The starting design was an antibody Fv seated against a mostly helical surface of the bacterial DNA sulfur modification protein DndE.

Target sequence: MIVKQIRLSQKAKERLSRLKSRTGINNWNVLCRWALCYSLKQGTIPANIEFGEESNLEMSWYTFTGENSEIYDSLMIAWCKKMGLETDSKTLAKYFRLNLERGISYLAGTKFITNIDDLLQLVMEG

Starting design: VH: QVQLVQSGAEVKKPGASVKVSCKASGYTDTSAPVHWVRQAPGQGLEWMGYIIHILRFTKYAQNFQDRVTMTRDTSISTAYMELSRLRSDDTAVYYCARINVDYKGSPAMAYWGQGTTVTVSS VL: DIVMSQSPSSLSASVGDRVTITCKSSQSVIFPSSGINGLAWYQQKPGKSPKLLIYWASNRASGVPDRFSGSGSGTDFTLTISSLQPEDFATYYCQQTVTNFTFGQGTKLEIK

A model of the two together, with the target as the first chain:
């Protein structure tokens, strides 16, 4: 378990709301899983930024992962190792949120994403 | 190399359900889709849908939307496709298929199961 | 859905012939984000699973002989076999991989 609760910035919540409207995908955990996976595939370390104002949007780790908790643990550990980062709990939690917020920003900024097929092709290219 | 091994042939009556399994050997990528494609006798290939396990996501072709369910069991590297309320025109060979990650992120179906013949007859 | 139309539906040819098969989509199969064509070609022999020949319109899959080539962009695509061999008599399918993964109806290539 990388974090107990997943919390998102106000900007990330606004971006997810736009993605929901554009794609018709109603579950925020679905969009967040796509966003994380897309960010991790970019092959770059997200900038160490301040997220600004926190939103009221949060979910438990198990709401985000479902039955796949161990897979996401391994995914984050492997990604951090690949990027030359430490794999202690603080580093994993930091880069999980940085990648999640960056992924949401990237997907929301891509005007061609209007449905799940667009998301699939973007991630498969990636 | 990935190999996909499917369950054996099935004979069903109209109104029944069938569940076809597809076991992967070699590496498994839970972020890649597992596709299901069918082919009726003497006909072309028809895409049915896919499942992406890590995303907990399925997408079904419109004409199967209310009858098909796709699932996975990662502990045994197996994907399943279940088709309910069978009709005689569901008689086909059912294939599972996966991408090859070495093809530059192409979604093309590089690995295919051997096919499972499902016969629906009165 | 994007409709994929192949031409011809069947074709008779001799060993050594050059063969072309066309595939036309009802709308562009270019990925907006990359500009790459989401088009694949498959070969299928009777009683066998399909075999991937070409991905992204023009890339040969591993182990596919050099006599197979793909070309085209947008809505119009061609599979070319430069010199037919006895093992090339099969049915060929195009497929768009942009949305819902629709296949063409197939082209049966028979020995003359």
């Amino acid at each position: 378990m990388i974090v107990k609760q997943i919390r998102l910035s106000q900007k990330a919540k606004e971006r997810l709301s736009r993605l929901k409207s554009r794609t018709g995908i109603n579950n925020w955990n679905v969009l967040c899983r796509w966003a994380l996976c897309y960010s991790l595939k970019q092959g770059t370390i997200p900038a160490n930024i301040e997220f600004g104002e926190e939103s009221n949007l949060e979910m438990s780790w198990y709401t985000f992962t479902g039955e796949n908790s161990e897979i996401y643990d391994s995914l984050m550990i492997a990604w951090c190792k690949k990027m030359g980062l430490e794999t202690d709990s603080k580093t994993l939690a930091k880069y999980f949120r940085l990648n999640l917020e960056r992924g949401i920003s990237y997907l929301a900024g891509t005007k061609f994403i209007t449905n799940i097929d667009d998301l699939l092709q973007l991630v498969m290219e990636g | 190399q990935v190999q996909l091994v499917q369950s054996g042939a099935e004979v069903k009556k109209p109104g029944a359900s069938v569940k076809v399994s597809c076991k992967a050997s070699g590496y498994t990528d839970t972020s890649a889709p597992v596709h299901w494609v069918r082919q009726a006798p003497g006909q072309g290939l028809e895409w049915m849908g896919y499942i992406i396990h890590i995303l907990r996501f399925t997408k079904y072709a419109q004409n199967f939307q209310d009858r098909v369910t796709m699932t996975r069991d990662t502990s045994i590297s197996t994907a399943y496709m279940e088709l309910s309320r069978l009709r005689s025109d569901d008689t086909a060979v059912y294939y599972c298929a996966r991408i090859n990650v070495d093809y530059k992120g192409s979604p093309a179906m590089a690995y295919w199961g051997q096919g499972t013949t499902v016969t629906v007859s009165s | 859905d994007i409709v994929m139309s192949q031409s011809p539906s069947s074709l008779s040819a001799s060993v050594g012939d050059r063969v072309t098969i066309t595939c036309k989509s009802s709308q562009s199969v270019i990925f907006p984000s990359s500009g790459i064509n989401g088009l694949a070609w498959y070969q299928q022999k009777p009683g066998k699973s399909p075999k991937l020949l070409i991905y992204w319109a023009s890339n040969r899959a591993s182990g596919v002989p050099d006599r197979f080539s793909g070309s085209g962009s947008g809505t119009d695509f061609t599979l070319t076999i430069s010199s037919l061999q006895p093992e090339d008599f099969a049915t060929y399918y195009c497929q768009q991989t942009v949305t819902n993964f629709t296949f063409g109806q197939g082209t049966k290539l028979e020995i003359k």

Numbering runs sequentially along each chain. Antibody residues are marked heavy or light, and all others belong to DndE. The heavy chain's CDR-H2 lay across Arg33, Trp34, Asn68, Ile71 and Tyr72 and reached over to Ile116, Asp117 and Leu120, while the light chain met the helix carrying Asp117, Leu120 and Gln121. All structures and binding effects here were computed, and none was tested experimentally.

Each candidate was made from the best design so far, the template. Let's begin with light Phe31→Asn in CDR-L1, where the ring rested on Gln121. It made little difference to predicted binding, and the template stayed. The asparagine only grazed Gln121 and Glu125, which suggests that the ring had offered little net benefit.

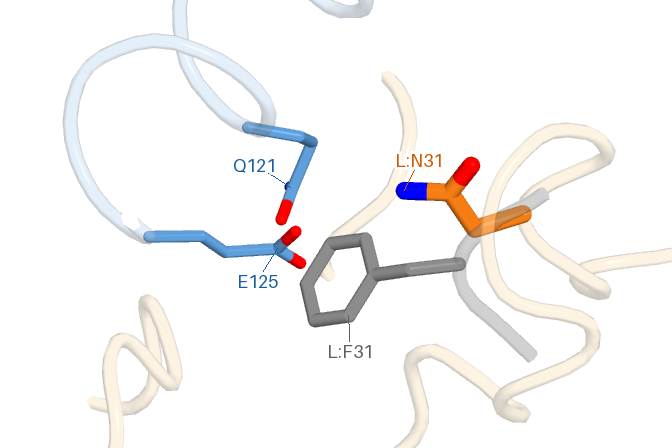
Light Phe31→Asn beside Gln121 and Glu125, with the old side chain gray, the new one orange and target residues blue. The close-ups each come from a single predicted structure, whose polar contacts are dashed; a bond that most other predictions lack is treated as absent in the text.

Heavy Ile52→Val shortened a CDR-H2 side chain that lay against Trp34. Predicted binding worsened, so isoleucine was kept. The candidate could not be placed reliably, but the missing carbon may have been needed to reach the indole.

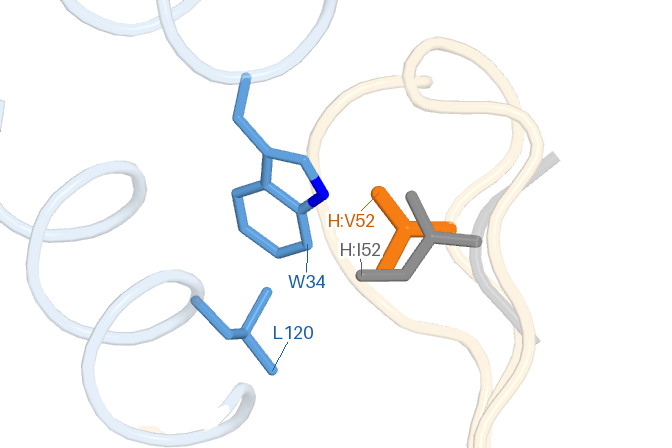
Heavy Ile52→Val with Trp34 and Leu120.

Heavy Ile54→His replaced a residue that touched Ile71 and Tyr72 and made a backbone hydrogen bond to the latter. Binding was expected to decrease relative to the template, and the change was dropped. No dependable pose emerged, though a polar imidazole plausibly suits this greasy patch poorly.

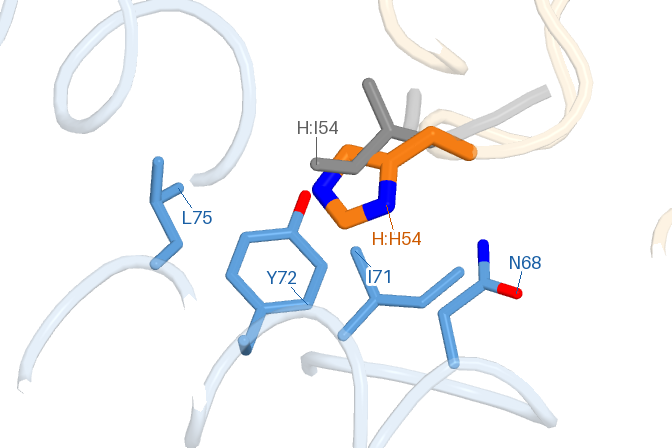
Heavy Ile54→His, laid onto the template's pose, near Asn68, Ile71, Tyr72 and Leu75.

Now take heavy Ile54→Leu, at the same contact with Ile71 and Tyr72. It helped predicted binding and became the template. Leucine kept the packing and backbone bond with Tyr72 but let go of Ile71. The contacts do not explain the gain; perhaps branching farther from the backbone fitted more comfortably.

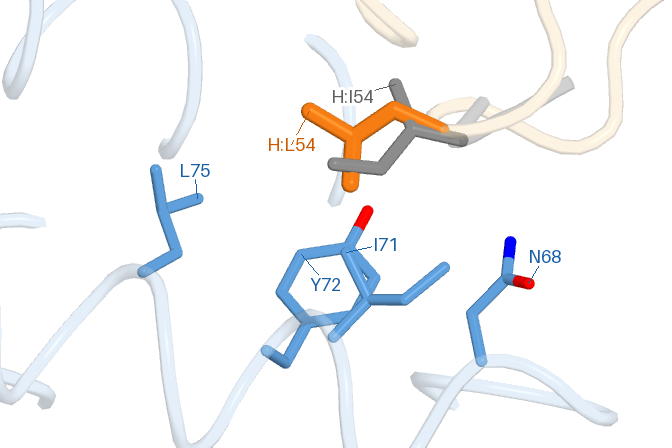
Heavy Ile54→Leu among Asn68, Ile71, Tyr72 and Leu75.

Heavy Phe57→Trp enlarged the CDR-H2 ring that touched both Trp34 and Ile116. Modelled binding worsened sharply, and phenylalanine stayed. Without a trustworthy pose, one can only suspect that the indole was too large for the space.

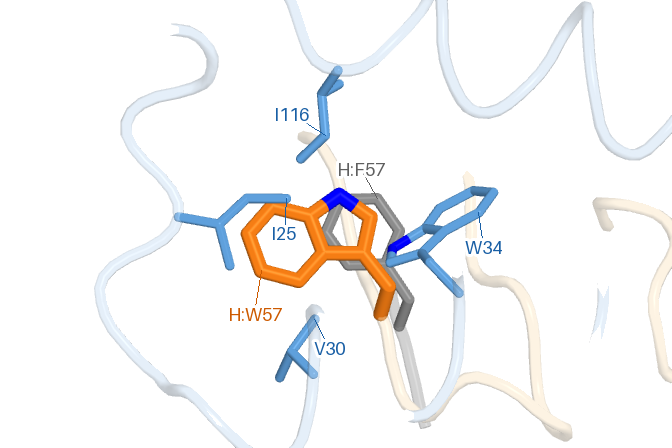
Heavy Phe57→Trp with Ile25, Val30, Trp34 and Ile116.

Heavy Ile52→Arg put a charge where isoleucine met Trp34. Binding was expected to fall far below that of the template, which was retained. The pose was uncertain, but together with the valine result this suggests a site that needs a hydrophobic side chain of about isoleucine's size.

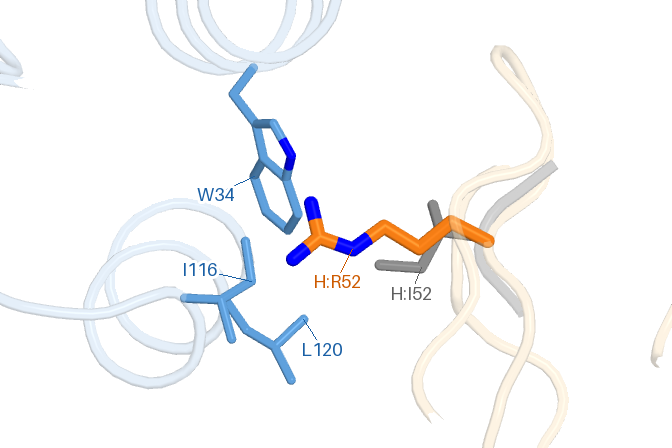
Heavy Ile52→Arg, superposed on the template's pose, near Trp34, Ile116 and Leu120.

Consider light Phe101→Leu in CDR-L3, where the ring leaned on Leu120. It hurt predicted binding and was set aside. The leucine found no steady contact, probably for lack of reach, and new packing between light Trp56 and Gln121 evidently did not compensate.

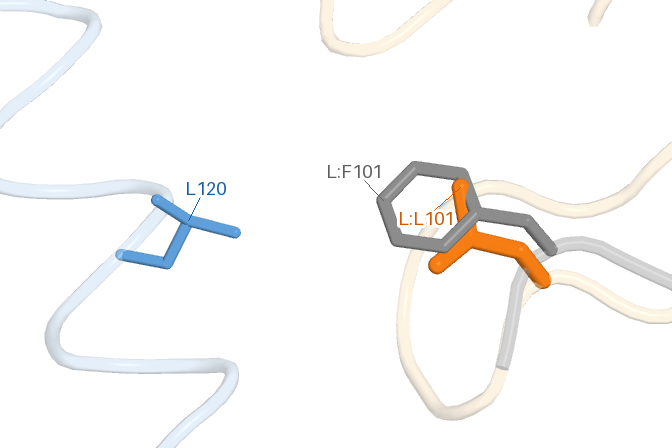
Light Phe101→Leu beside Leu120.

Light Phe31→Val exchanged the ring on Gln121 for a small branched side chain. Predicted binding improved, and this became the template. Valine still touched Gln121, while light Ser33 gained a hydrogen bond to Glu125 and light Thr97 a backbone bond to Gln121. It may have let the loops settle closer while preserving packing that asparagine had lost.

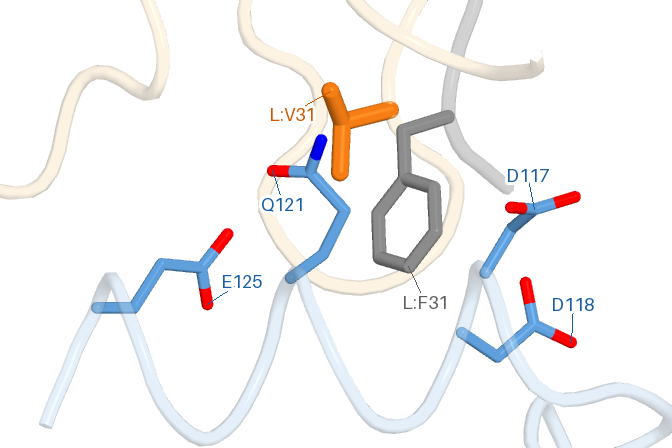
Light Phe31→Val with Asp117, Asp118, Gln121 and Glu125.

Light Ser34→Asn altered a CDR-L1 residue that was hydrogen-bonded to Glu125. Binding was expected to increase, and the change was carried forward. Asparagine kept the bond and also packed against Glu125, a fuller contact that may explain the gain. The backbone bond to Gln121 now came from heavy Gly105 instead of light Thr97.

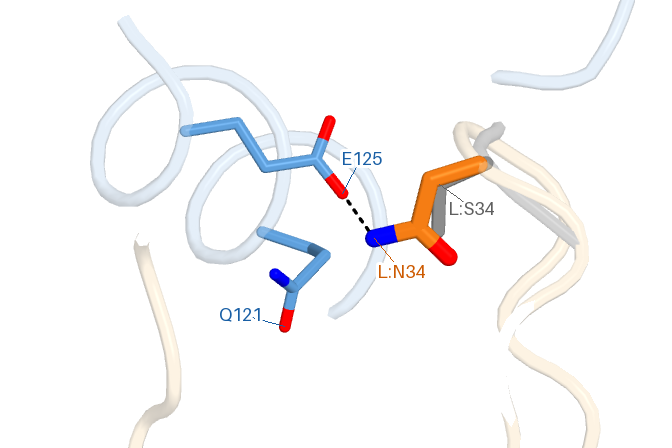
Light Ser34→Asn beside Gln121 and Glu125.

Let's look at light Asn34→Asp, which turned that amide on Glu125 into a carboxylate. It hurt predicted binding badly, so asparagine remained. No reliable pose was found, but charge is the likely reason: unlike serine or asparagine, aspartate has no side-chain hydrogen to donate and would repel the glutamate.

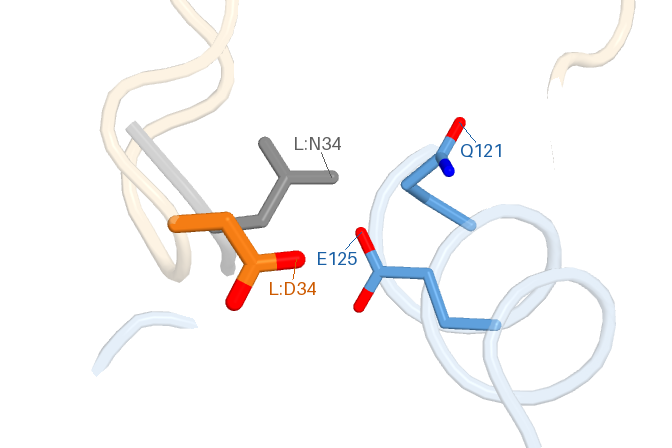
Light Asn34→Asp, laid onto the template's pose, with Gln121 and Glu125.

Light Pro32→Asn replaced a CDR-L1 proline resting on Phe112. Computed binding held about level, and the template was unchanged. Asparagine kept that contact and added a hydrogen bond to Asp118, whose value may have been offset by the cost of shedding water or loosening the loop.

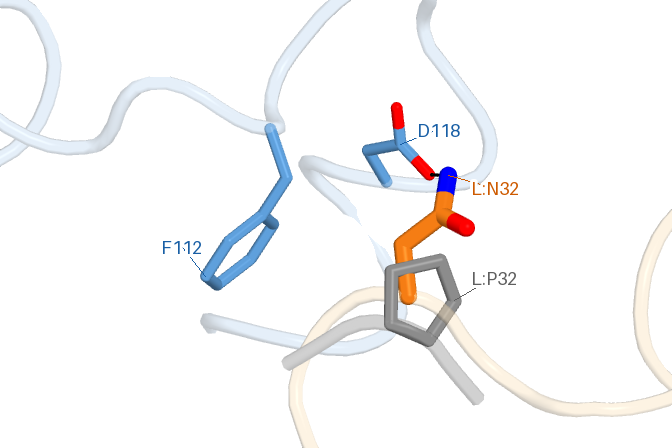
Light Pro32→Asn near Phe112 and Asp118.

Heavy Pro107→Leu changed a CDR-H3 residue that touched Met124. Binding was expected to rise, and the candidate became the template. Leucine spread across Leu120, Gln121 and Met124, and this broader cover of the helix probably helped. Elsewhere, heavy Pro33 met Leu120 as light Phe101 left it, heavy Tyr50 hydrogen-bonded to Asp117, and heavy Phe57 reached Val30.

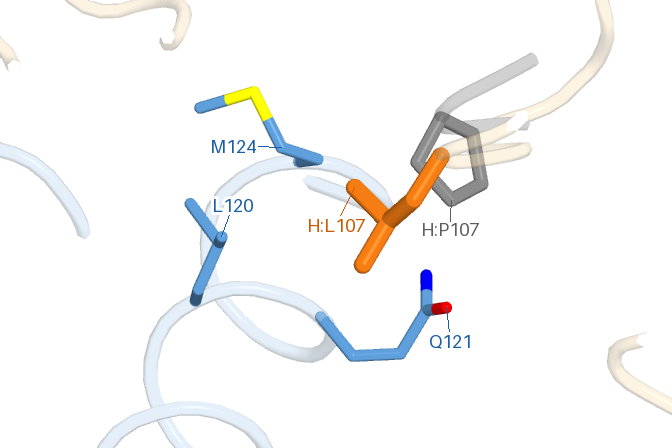
Heavy Pro107→Leu with Leu120, Gln121 and Met124.

Now consider heavy Pro33→Val + heavy Tyr50→Met + light Ser33→Arg. The proline and tyrosine had both touched Leu120, with the tyrosine also bonding to Asp117, while the serine had touched Phe112 and bonded to Glu125. The set hurt predicted binding severely and was discarded. Valine only brushed Met124, methionine kept Leu120 without the hydrogen bond, and arginine lay on Leu122 and formed a salt bridge with Glu125. Heavy Leu54 gained Ile71 and light Thr97 regained its bond to Gln121, but heavy Ile52, heavy His53 and heavy Phe57 lost their packing on Trp34, Asn68 and Val30, respectively. CDR-H2 may have been unsettled, though no single change can be blamed.

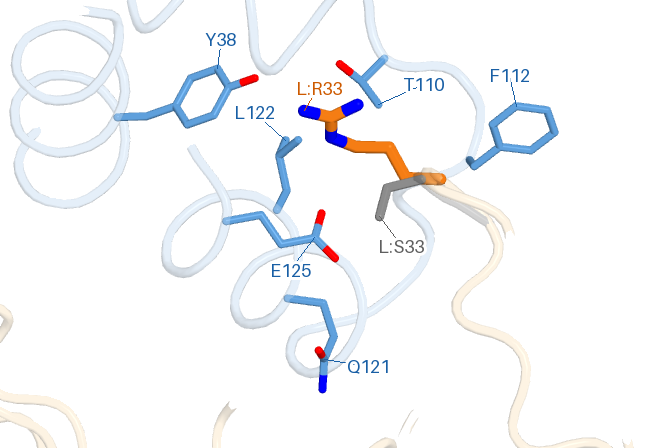
Light Ser33→Arg amid Tyr38, Thr110, Phe112, Gln121, Leu122 and Glu125.

Heavy Lys59→Asp reversed the charge of a CDR-H2 residue that lay along Ile116 and Asp117 and formed a salt bridge with the latter. Predicted binding worsened greatly, and lysine stayed. The candidate had no convincing pose; presumably an attraction to Asp117 had become a repulsion.

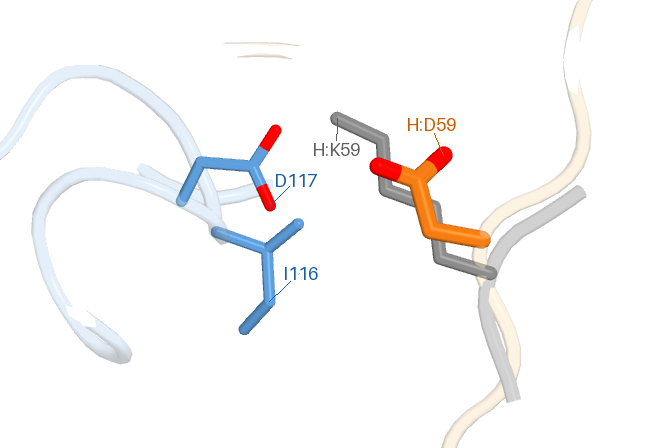
Heavy Lys59→Asp, superposed on the template's pose, beside Ile116 and Asp117.

Heavy Arg56→Ile replaced a CDR-H2 arginine that touched Gly66 and the like-charged Arg33. Binding was expected to stay about level, and the template was kept. Isoleucine preserved both contacts, while heavy His53 lost its packing on Asn68. Removing the repulsion was apparently not enough to give a net gain.

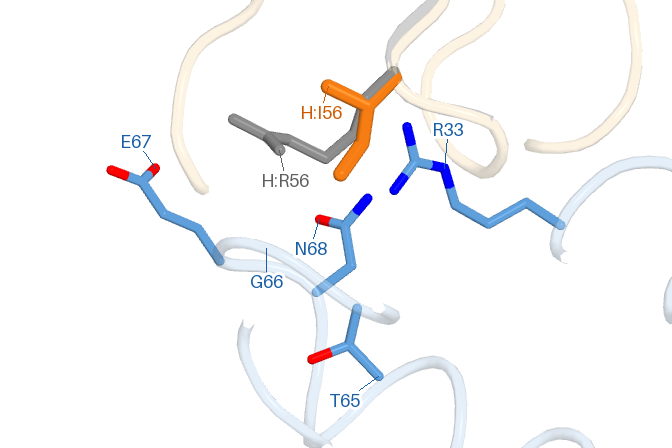
Heavy Arg56→Ile with Arg33 and the stretch from Thr65 to Asn68.

Let's turn to heavy Thr30→Leu + heavy Ser31→Leu + heavy Arg56→Gln. In CDR-H1 the threonine had no steady partner and the serine was hydrogen-bonded to Lys41, while the arginine still lay on Arg33 and Gly66. The set helped predicted binding and became the template. Heavy Leu30 reached Ile71, and heavy Leu31 covered Cys37, Lys41 and Val123. Heavy Gln56 touched Asn68 and hydrogen-bonded to the backbone of Thr65 and Glu67. Heavy Leu54 and heavy Leu55 also gained Cys37, and heavy Pro33 moved from Leu120 to Met124, while heavy Tyr50 lost its bond to Asp117 and heavy His53 its packing on Asn68. Both the wider hydrophobic cover and the new hydrogen bonds could have contributed, but their shares cannot be separated.

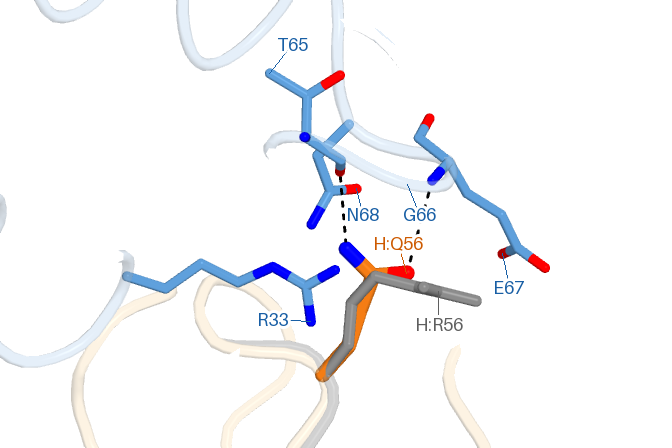
Heavy Arg56→Gln with Arg33 and the stretch from Thr65 to Asn68.

That candidate was the best of the series and was predicted to bind far better than the start. It carried heavy Thr30→Leu + Ser31→Leu + Ile54→Leu + Arg56→Gln + Pro107→Leu, together with light Phe31→Val + Ser34→Asn.

Final design: VH: QVQLVQSGAEVKKPGASVKVSCKASGYTDLLAPVHWVRQAPGQGLEWMGYIIHLLQFTKYAQNFQDRVTMTRDTSISTAYMELSRLRSDDTAVYYCARINVDYKGSLAMAYWGQGTTVTVSS VL: DIVMSQSPSSLSASVGDRVTITCKSSQSVIVPSNGINGLAWYQQKPGKSPKLLIYWASNRASGVPDRFSGSGSGTDFTLTISSLQPEDFATYYCQQTVTNFTFGQGTKLEIK

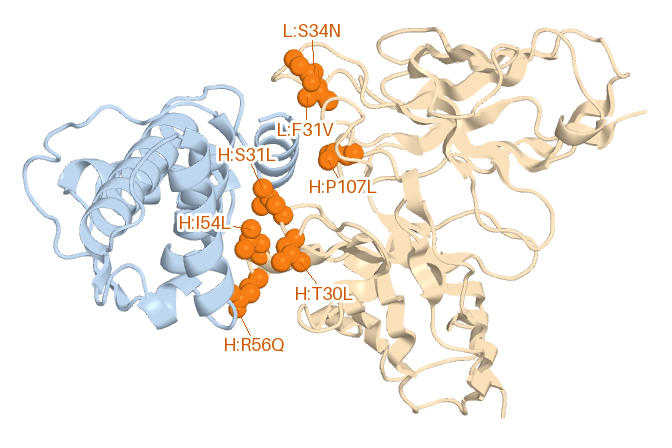
The whole final complex, with DndE pale blue, the antibody pale orange and side chains that differ from the start as orange spheres.

Against this face of DndE, the predictions favor a closely fitted hydrophobic CDR-H2: isoleucine at heavy 52 on Trp34, leucine at heavy 54 on Tyr72, and phenylalanine at heavy 57 on Trp34 and Ile116. Along the helix bearing Leu120, Gln121 and Met124, they favor leucine at heavy 107, a compact valine at light 31 and a retained ring at light 101. The target's acids call for complementary partners, with lysine at heavy 59 for Asp117 and a neutral donor such as asparagine at light 34 for Glu125. Leucines at heavy 30 and 31 with glutamine at heavy 56 are supported only as a set. The predictions argue against carboxylates facing Asp117 or Glu125, charged or polar side chains at heavy 52 and 54, a shorter residue at heavy 52, and a larger ring at heavy 57.